Designing a minibinder against TsaB

The target is bacterial TsaB, tRNA (adenosine(37)-N6)-threonylcarbamoyltransferase complex dimerization subunit type 1.

Target sequence: MFEKNGESTVNLLAIDCSTTSGSVAVMKDDKLTFMSLLDIRITYSERLLPQIDFGLKQSKLQVSDLDLLVLANGPGSFTGLRIALATLKGFSIAHKIPILPVNTLFMLAQNVAGTSRAIMPILDAKMNEVYAALYSSDFQEIMAPQNAKPTEFLQKIDRPIVAVGNGLKKYENILQELKIDYQKPPLQQNFHNAVTLLQIALQQPELPKYDMEKIAVLEPFYLRRSQAEIVKENKEKEKL

Starting binder: MNEELKEVARFILKALDEEIEEIEKEIEEYKKGDDDGDSEDTIEYLKTDLSFLKREKKRAKRLLKKLEQ

The two are predicted to dock like this:
Amino acid sequence: MFEKNGESTVNLLAIDCSTTSGSVAVMKDDKLTFMSLLDIRITYSERLLPQIDFGLKQSKLQVSDLDLLVLANGPGSFTGLRIALATLKGFSIAHKIPILPVNTLFMLAQNVAGTSRAIMPILDAKMNEVYAALYSSDFQEIMAPQNAKPTEFLQKIDRPIVAVGNGLKKYENILQELKIDYQKPPLQQNFHNAVTLLQIALQQPELPKYDMEKIAVLEPFYLRRSQAEIVKENKEKEKL
Amino acid sequence: MNEELKEVARFILKALDEEIEEIEKEIEEYKKGDDDGDSEDTIEYLKTDLSFLKREKKRAKRLLKKLEQ
Repeated sequence: MFEKNGESTVNLLAIDCSTTSGSVAVMKDDKLTFMSLLDIRITYSERLLPQIDFGLKQSKLQVSDLDLLVLANGPGSFTGLRIALATLKGFSIAHKIPILPVNTLFMLAQNVAGTSRAIMPILDAKMNEVYAALYSSDFQEIMAPQNAKPTEFLQKIDRPIVAVGNGLKKYENILQELKIDYQKPPLQQNFHNAVTLLQIALQQPELPKYDMEKIAVLEPFYLRRSQAEIVKENKEKEKL
Repeated sequence: MNEELKEVARFILKALDEEIEEIEKEIEEYKKGDDDGDSEDTIEYLKTDLSFLKREKKRAKRLLKKLEQ
């Protein structure tokens, strides 16, 4: 747990729009004061800002009172990630508040902290692919975050796991065919939870410093390049 | 707070406009290309993204209008 200039407490805002849900969490004076989750289909632009405004007002905070903005920065929903980042950049630049980007797969893995099993966050990446990783029970990377075909990733699993994320529902048959020893977390541990982002921020050794240049170039973590980008790069390589 | 939310909503709209323009340019580039069925699949993927972004832009405009009342 980090401390700001000695005995002071911290005020945090965390958001996740990396999937079809949106989640907001607020911490005031080291206490969780607000959390929300809306999984009612895609309304990022219309729902995110009002949730933040409501959460800050109920917590008796203004944006200028925040010490850190925390973001699930991908992989995930292309549009959701961009809207979330644009929102937090707006607050960050206006009030000189640092942003802590967090890998979405790492966030999901942290939902099941306390297990003795390896942890496999797994997201449906469309086009019969997944975004997935494998972490040890103490969150060291066994298999790095990657975009892969389900069978290609899953056939490398060689130990008992807890599987978390929306990719399990879609590909559970493959885990069963490969005879993988897996557990599912209960519902309360199996959604994109902005409170987990607050917890990750508290685990940082010190408060990140505001850096305008770093924030200006901050982009979502895209594991899959767009199809157009892949084709363009291939054409450029063929010319060399 | 309300004025600040308006500024962030305008920033979101600007970011969405830039993404929409970029995807529209990519679609036009693929239409001029000499590729086969891969180009058609890429164009349809890009059109799906474009439709989604345009929906979000419409929603962001609706939010900004409410904040301006």

All structures and binding effects here are model predictions, not experimental findings.

The first mutant changes the starting binder, its parent, by L16→F. In helix 1, L16 only grazes target I83. Is any binding penalty predicted?

Result: Yes, a penalty. The mutant cannot be placed reliably on the target, so its contacts are unknown. A rigid aromatic ring may need more room than this position offers.

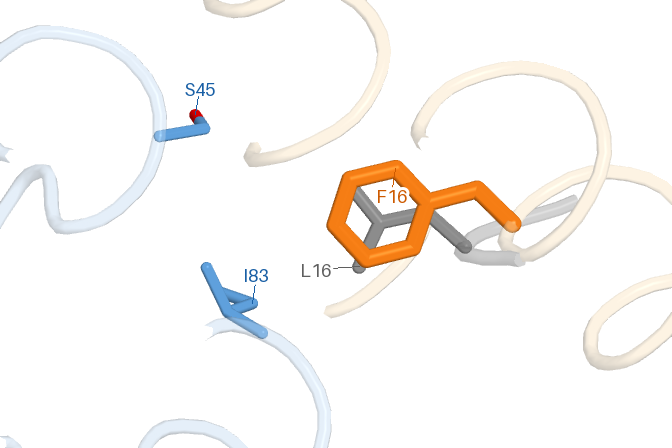
L16→F near target S45 and I83, with the old side chain gray, the new one orange and target residues blue. Throughout, dashed lines are the polar contacts of just the one model drawn; only those that persist from model to model count as bonds in the text.

V8→I comes with L63→Q. Binder V8, in helix 1, nestles among target L49, T87, G90 and F91, while L63, in helix 2, rests on target L49 and P50. Does the pair improve or worsen predicted binding?

Result: It worsens it, and no dependable binding mode emerges. Isoleucine may crowd the site around valine, or polar glutamine may suit a hydrophobic patch poorly. The two effects cannot be separated.

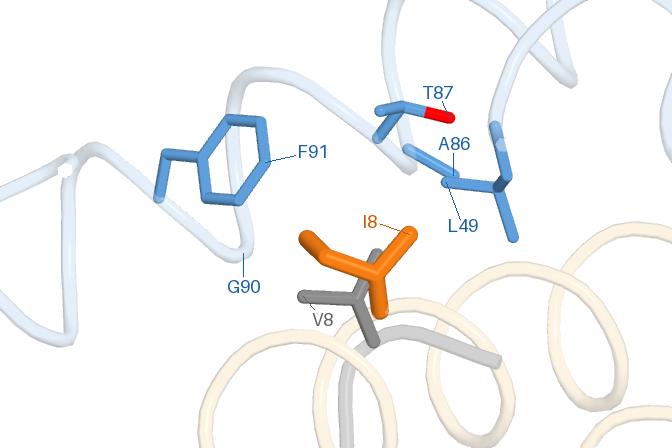
V8→I among target L49, A86, T87, G90 and F91.

The next mutant combines A15→Y and L63→F. Binder A15, in helix 1, brushes target A86, and L63 lies against target L49 and P50. Should this be considered a downgrade from the parent?

Result: Yes, a predicted downgrade, with an uncertain position on the target. Both changes introduce large rings, so crowding is plausible at either site.

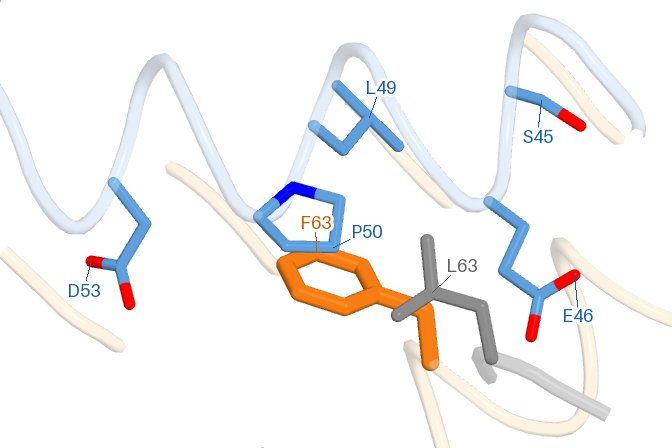
L63→F near target S45, E46, L49, P50 and D53.

V8→L is paired with L46→Y. Binder V8 sits among target L49, T87, G90 and F91, whereas L46, in helix 2, has no lasting contact with the target. Any predicted binding penalty?

Result: Yes, a large one, and the model finds no convincing complex. Both mutants that enlarge V8 lose ground, suggesting a tight space beside target G90, though each carries another change that could be responsible.

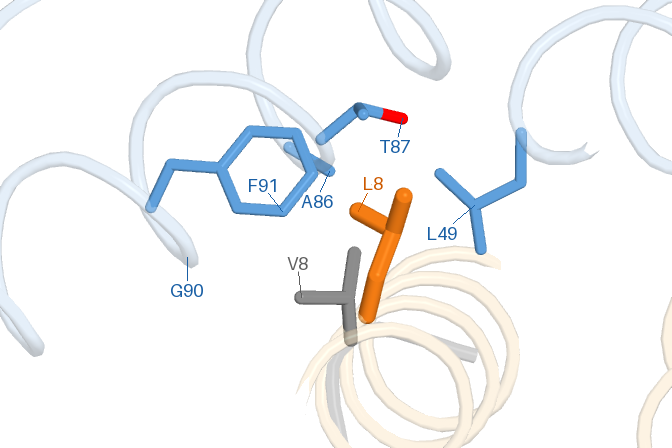
V8→L, overlaid on the parent's pose, with target L49, A86, T87, G90 and F91.

D35→N removes a negative charge from the loop between the binder's helices, where D35 makes no consistent target contact. Does it improve or worsen predicted binding?

Result: Neither; it looks neutral, and the parent stays. N35 also keeps clear of the target, which probably explains the tolerance. Elsewhere, binder E56 gains contact with target T43 and a hydrogen bond to the backbone of target Y44, without evident benefit.

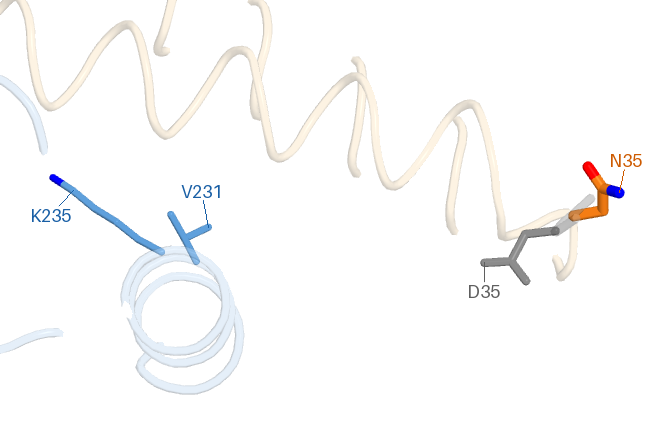
D35→N with target V231 and K235.

Y30→D replaces a helix 1 tyrosine that leans on target A228 and hydrogen-bonds to its backbone. Is this mutant a downgrade?

Result: No, essentially a lateral move in the predictions, so Y30 is kept. D30 has no regular contact with the target, implying that the tyrosine's interactions at this edge contribute little.

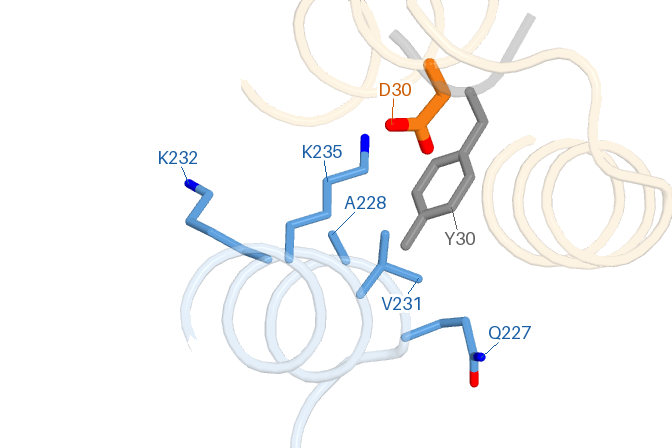
Y30→D near target Q227, A228, V231, K232 and K235.

R59→A shortens a helix 2 side chain that lies against target T43 and E46. Is a binding penalty expected?

Result: None; it is a predicted bonus, and this mutant becomes the parent. A59 still touches both residues. Binder Y45 gains target M127, and E56 gains contact with target T43 and a hydrogen bond to the Y44 backbone, while binder Y30 lets go of A228 and L63 of P50. A small side chain may let helix 2 seat better. The E56 gains alone are unlikely to explain this, since they also appear with D35→N.

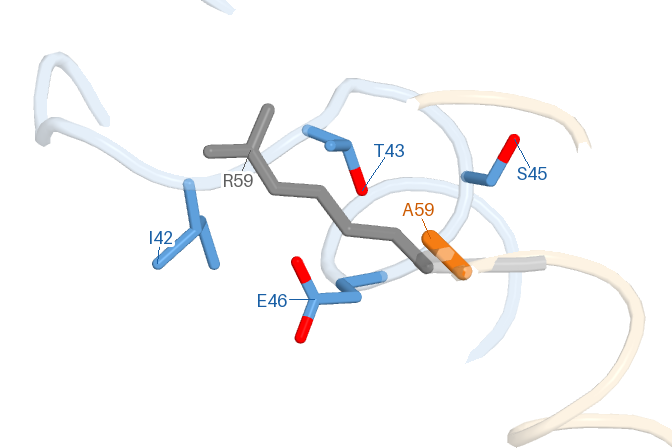
R59→A beside target I42, T43, S45 and E46.

M1→D comes with E56→M. At the binder's N-terminus, M1 touches target K57. In helix 2, E56 fits against target T43, Y44, T79 and I83, and hydrogen-bonds to S45 and to the backbone of Y44 and S45. Does predicted binding improve or worsen?

Result: It worsens greatly, leaving no trustworthy pose. Methionine cannot reproduce the carboxylate's hydrogen bonds, making E56→M the likelier cause, although M1→D may contribute.

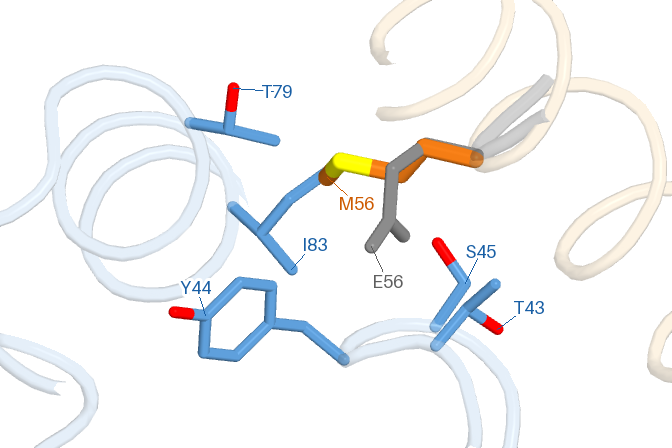
E56→M, overlaid on the parent's pose, with target T43, Y44, S45, T79 and I83.

T42→M and A59→H both fall in helix 2. In this parent, binder T42 has no persistent target contact, and A59 meets target T43 and E46. Should the mutant count as a downgrade?

Result: Yes, a predicted downgrade. M42 reaches target Q227, and H59 keeps the alanine's contacts while adding a hydrogen bond to E46. However, binder I12 gains target I83 at the expense of L49, A86 and T87. The added bulk at either position may shift the binder and loosen the hydrophobic packing of helix 1.

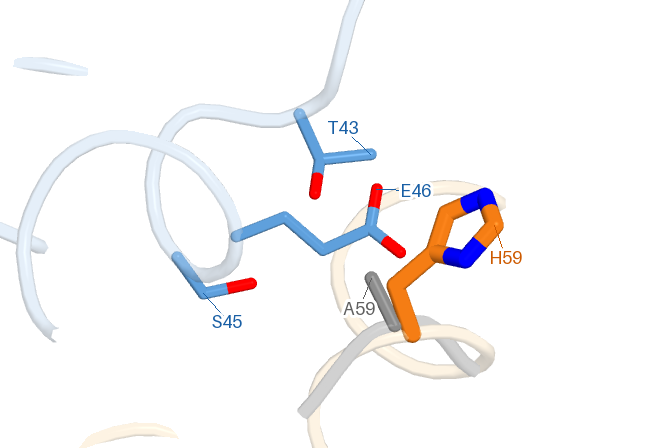
A59→H beside target T43, S45 and E46.

E56→L, on its own, replaces the glutamate that contacts target T43, Y44, T79 and I83 and hydrogen-bonds at Y44 and S45. Any predicted penalty?

Result: Yes, a large penalty, and the binder has no reliable placement. Leucine, like methionine, offers hydrophobic surface but no substitute for the carboxylate. Backbone amides near the start of a target helix are natural partners for an acidic group, and covering them without hydrogen bonds is probably costly.

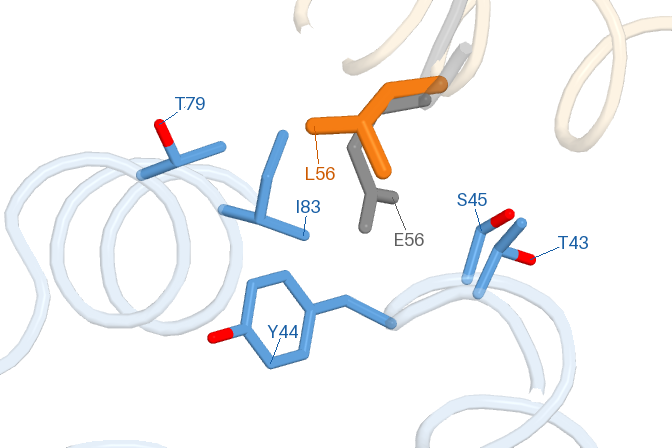
E56→L among target T43, Y44, S45, T79 and I83.

L16→I is combined with D38→N. Binder L16 now rests on target I83, while D38, early in helix 2, has no stable target contact. Is binding predicted to improve or worsen?

Result: Neither, and the parent is retained. I16 keeps the I83 contact, and N38 just skims target V231. Position 16 seems to accept an aliphatic side chain of the same size more readily than phenylalanine.

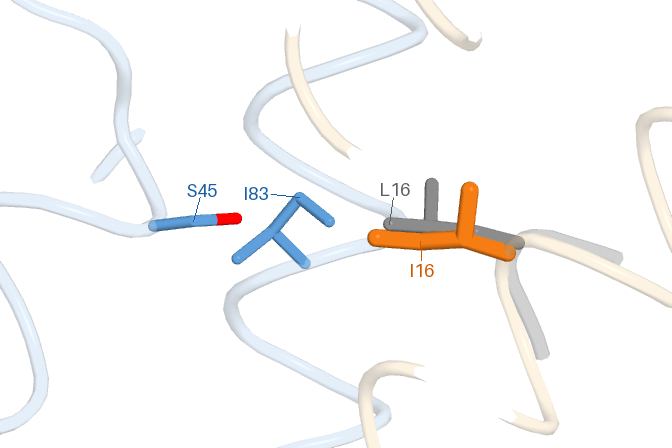
L16→I near target S45 and I83.

E19→Y replaces a helix 1 glutamate that lies along target R82 and forms a salt bridge with it. Is this a downgrade from the parent?

Result: No, a predicted upgrade, and it is carried forward. The salt bridge goes, but Y19 still presses against R82. An aromatic ring can lie against arginine's flat, charged group, and this may be worth more than an ion pair competing with water.

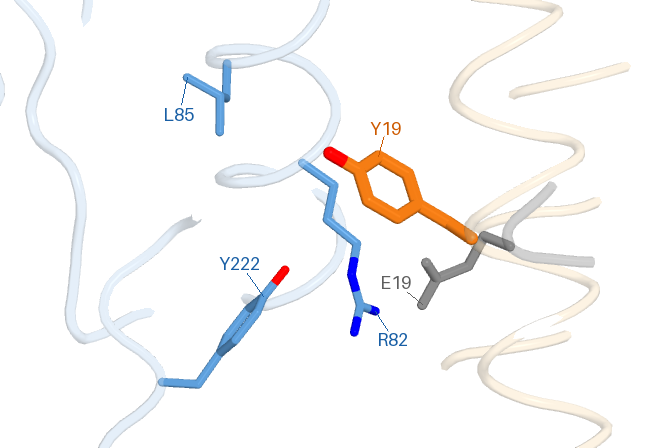
E19→Y with target R82, L85 and Y222.

Y45→F and F52→E both alter helix 2. Binder Y45 contacts target F78 and M127, and F52 sits on target T79. Does the model expect a binding penalty?

Result: None; it expects a bonus, and both changes join the parent. F45 keeps the same partners, while E52 stays against T79 and adds a hydrogen bond to it. Phenylalanine may suit its hydrophobic neighbors better without the hydroxyl, and glutamate may better match the polar threonine. Neither change can be credited alone.

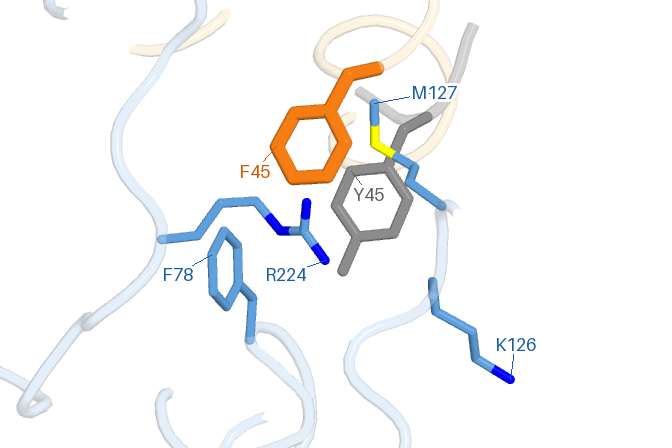
Y45→F near target F78, K126, M127 and R224.

A15→V enlarges the helix 1 residue that lightly touches target A86. Does it improve or worsen predicted binding?

Result: Neither, so A15 remains. V15 makes fuller contact with A86 and binder Y19 gains a hydrogen bond to target E219, but binder F11 loses target I93. The gains and the loss may offset each other.

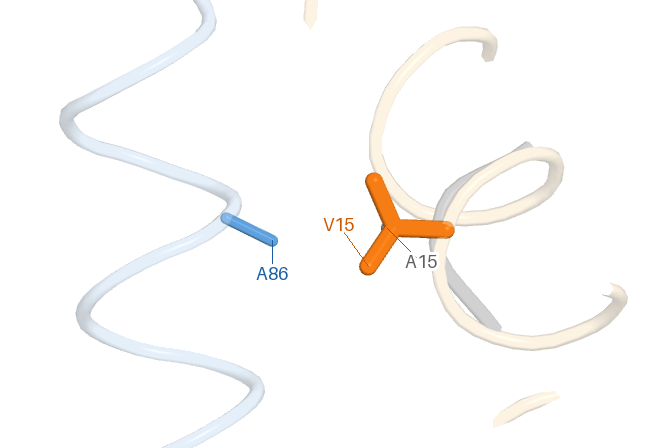
A15→V beside target A86.

L5→F puts a ring early in helix 1, where L5 touches target D53. Should it be considered a downgrade?

Result: No, essentially a lateral move in predicted binding, and it is not adopted. F5 spreads across target L49, I52, D53, V63 and F91, while binder M1 moves from target L56 and V63 to L49, P50 and D53. The ring seems partly to take over surface that methionine already covered.

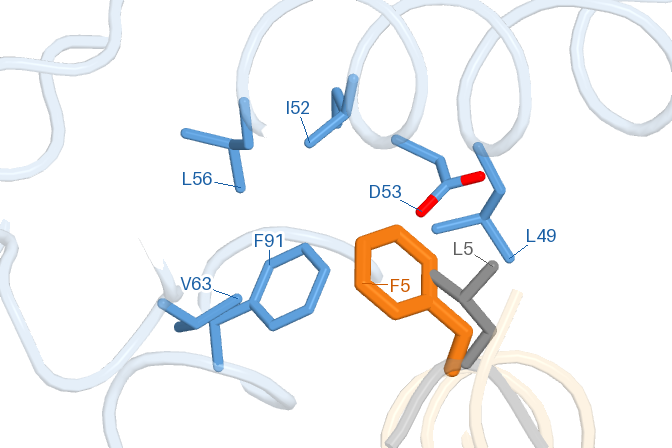
L5→F among target L49, I52, D53, L56, V63 and F91.

E28→A, in helix 1, comes with G33→L, in the binder's loop. Neither original residue regularly touches the target. Any predicted binding penalty?

Result: None, and no bonus either, so the parent stands. Both new residues also stay off the target, which probably accounts for the lack of effect.

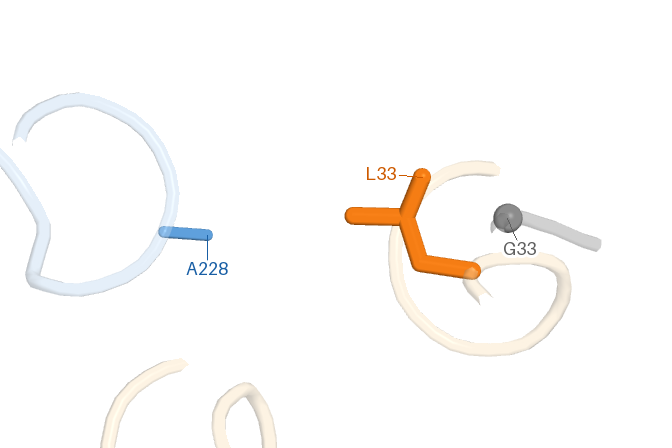
G33→L with target A228.

A15→V and E28→A are now combined. Binder A15 grazes target A86, and E28 lies away from the interface. Does the combination improve or worsen predicted binding?

Result: Neither, and it is not kept. V15 again sits more firmly on A86 while binder F11 loses target I93, apparently the same trade as before. A28 remains out of contact.

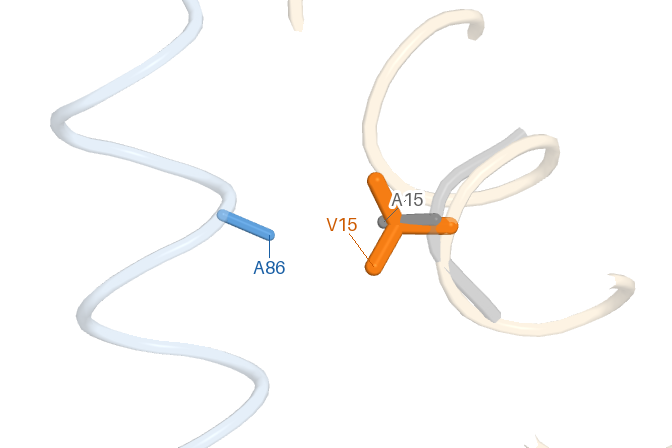
A15→V, from the double mutant, beside target A86.

The best design carries E19→Y, Y45→F, F52→E and R59→A. It has a confidently modelled interface and is predicted to be far better than the start.

Final binder: MNEELKEVARFILKALDEYIEEIEKEIEEYKKGDDDGDSEDTIEFLKTDLSELKREKKAAKRLLKKLEQ

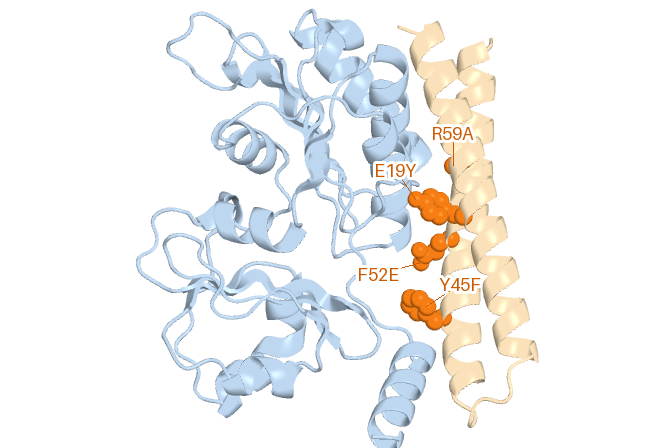
The final complex, with the target pale blue, the binder pale orange and the side chains that differ from the start as orange spheres.

For this target, the predictions favor a hydrophobic face on binder helix 1, with V8, F11, I12 and L16 covering the patch around target L49, I83, A86, T87 and G90. Valine is the safest choice at binder position 8, alanine or valine fits 15, leucine or isoleucine fits 16, and tyrosine at 19 suits target R82.

On helix 2, the clearest preference is for glutamate at 56, hydrogen-bonded at target Y44 and S45. The predictions also favor alanine at 59, leucine at 63 against target L49, and the pairing of F45, on target F78 and M127, with E52, on target T79. Binder positions 28, 30, 33, 35 and 38 appear tolerant.

The predictions argue against hydrophobic replacements for E56 and phenylalanine at 16. Less certainly, because those changes come in pairs, they discourage larger side chains at 8 and 59, tyrosine at 15, and glutamine or phenylalanine at 63.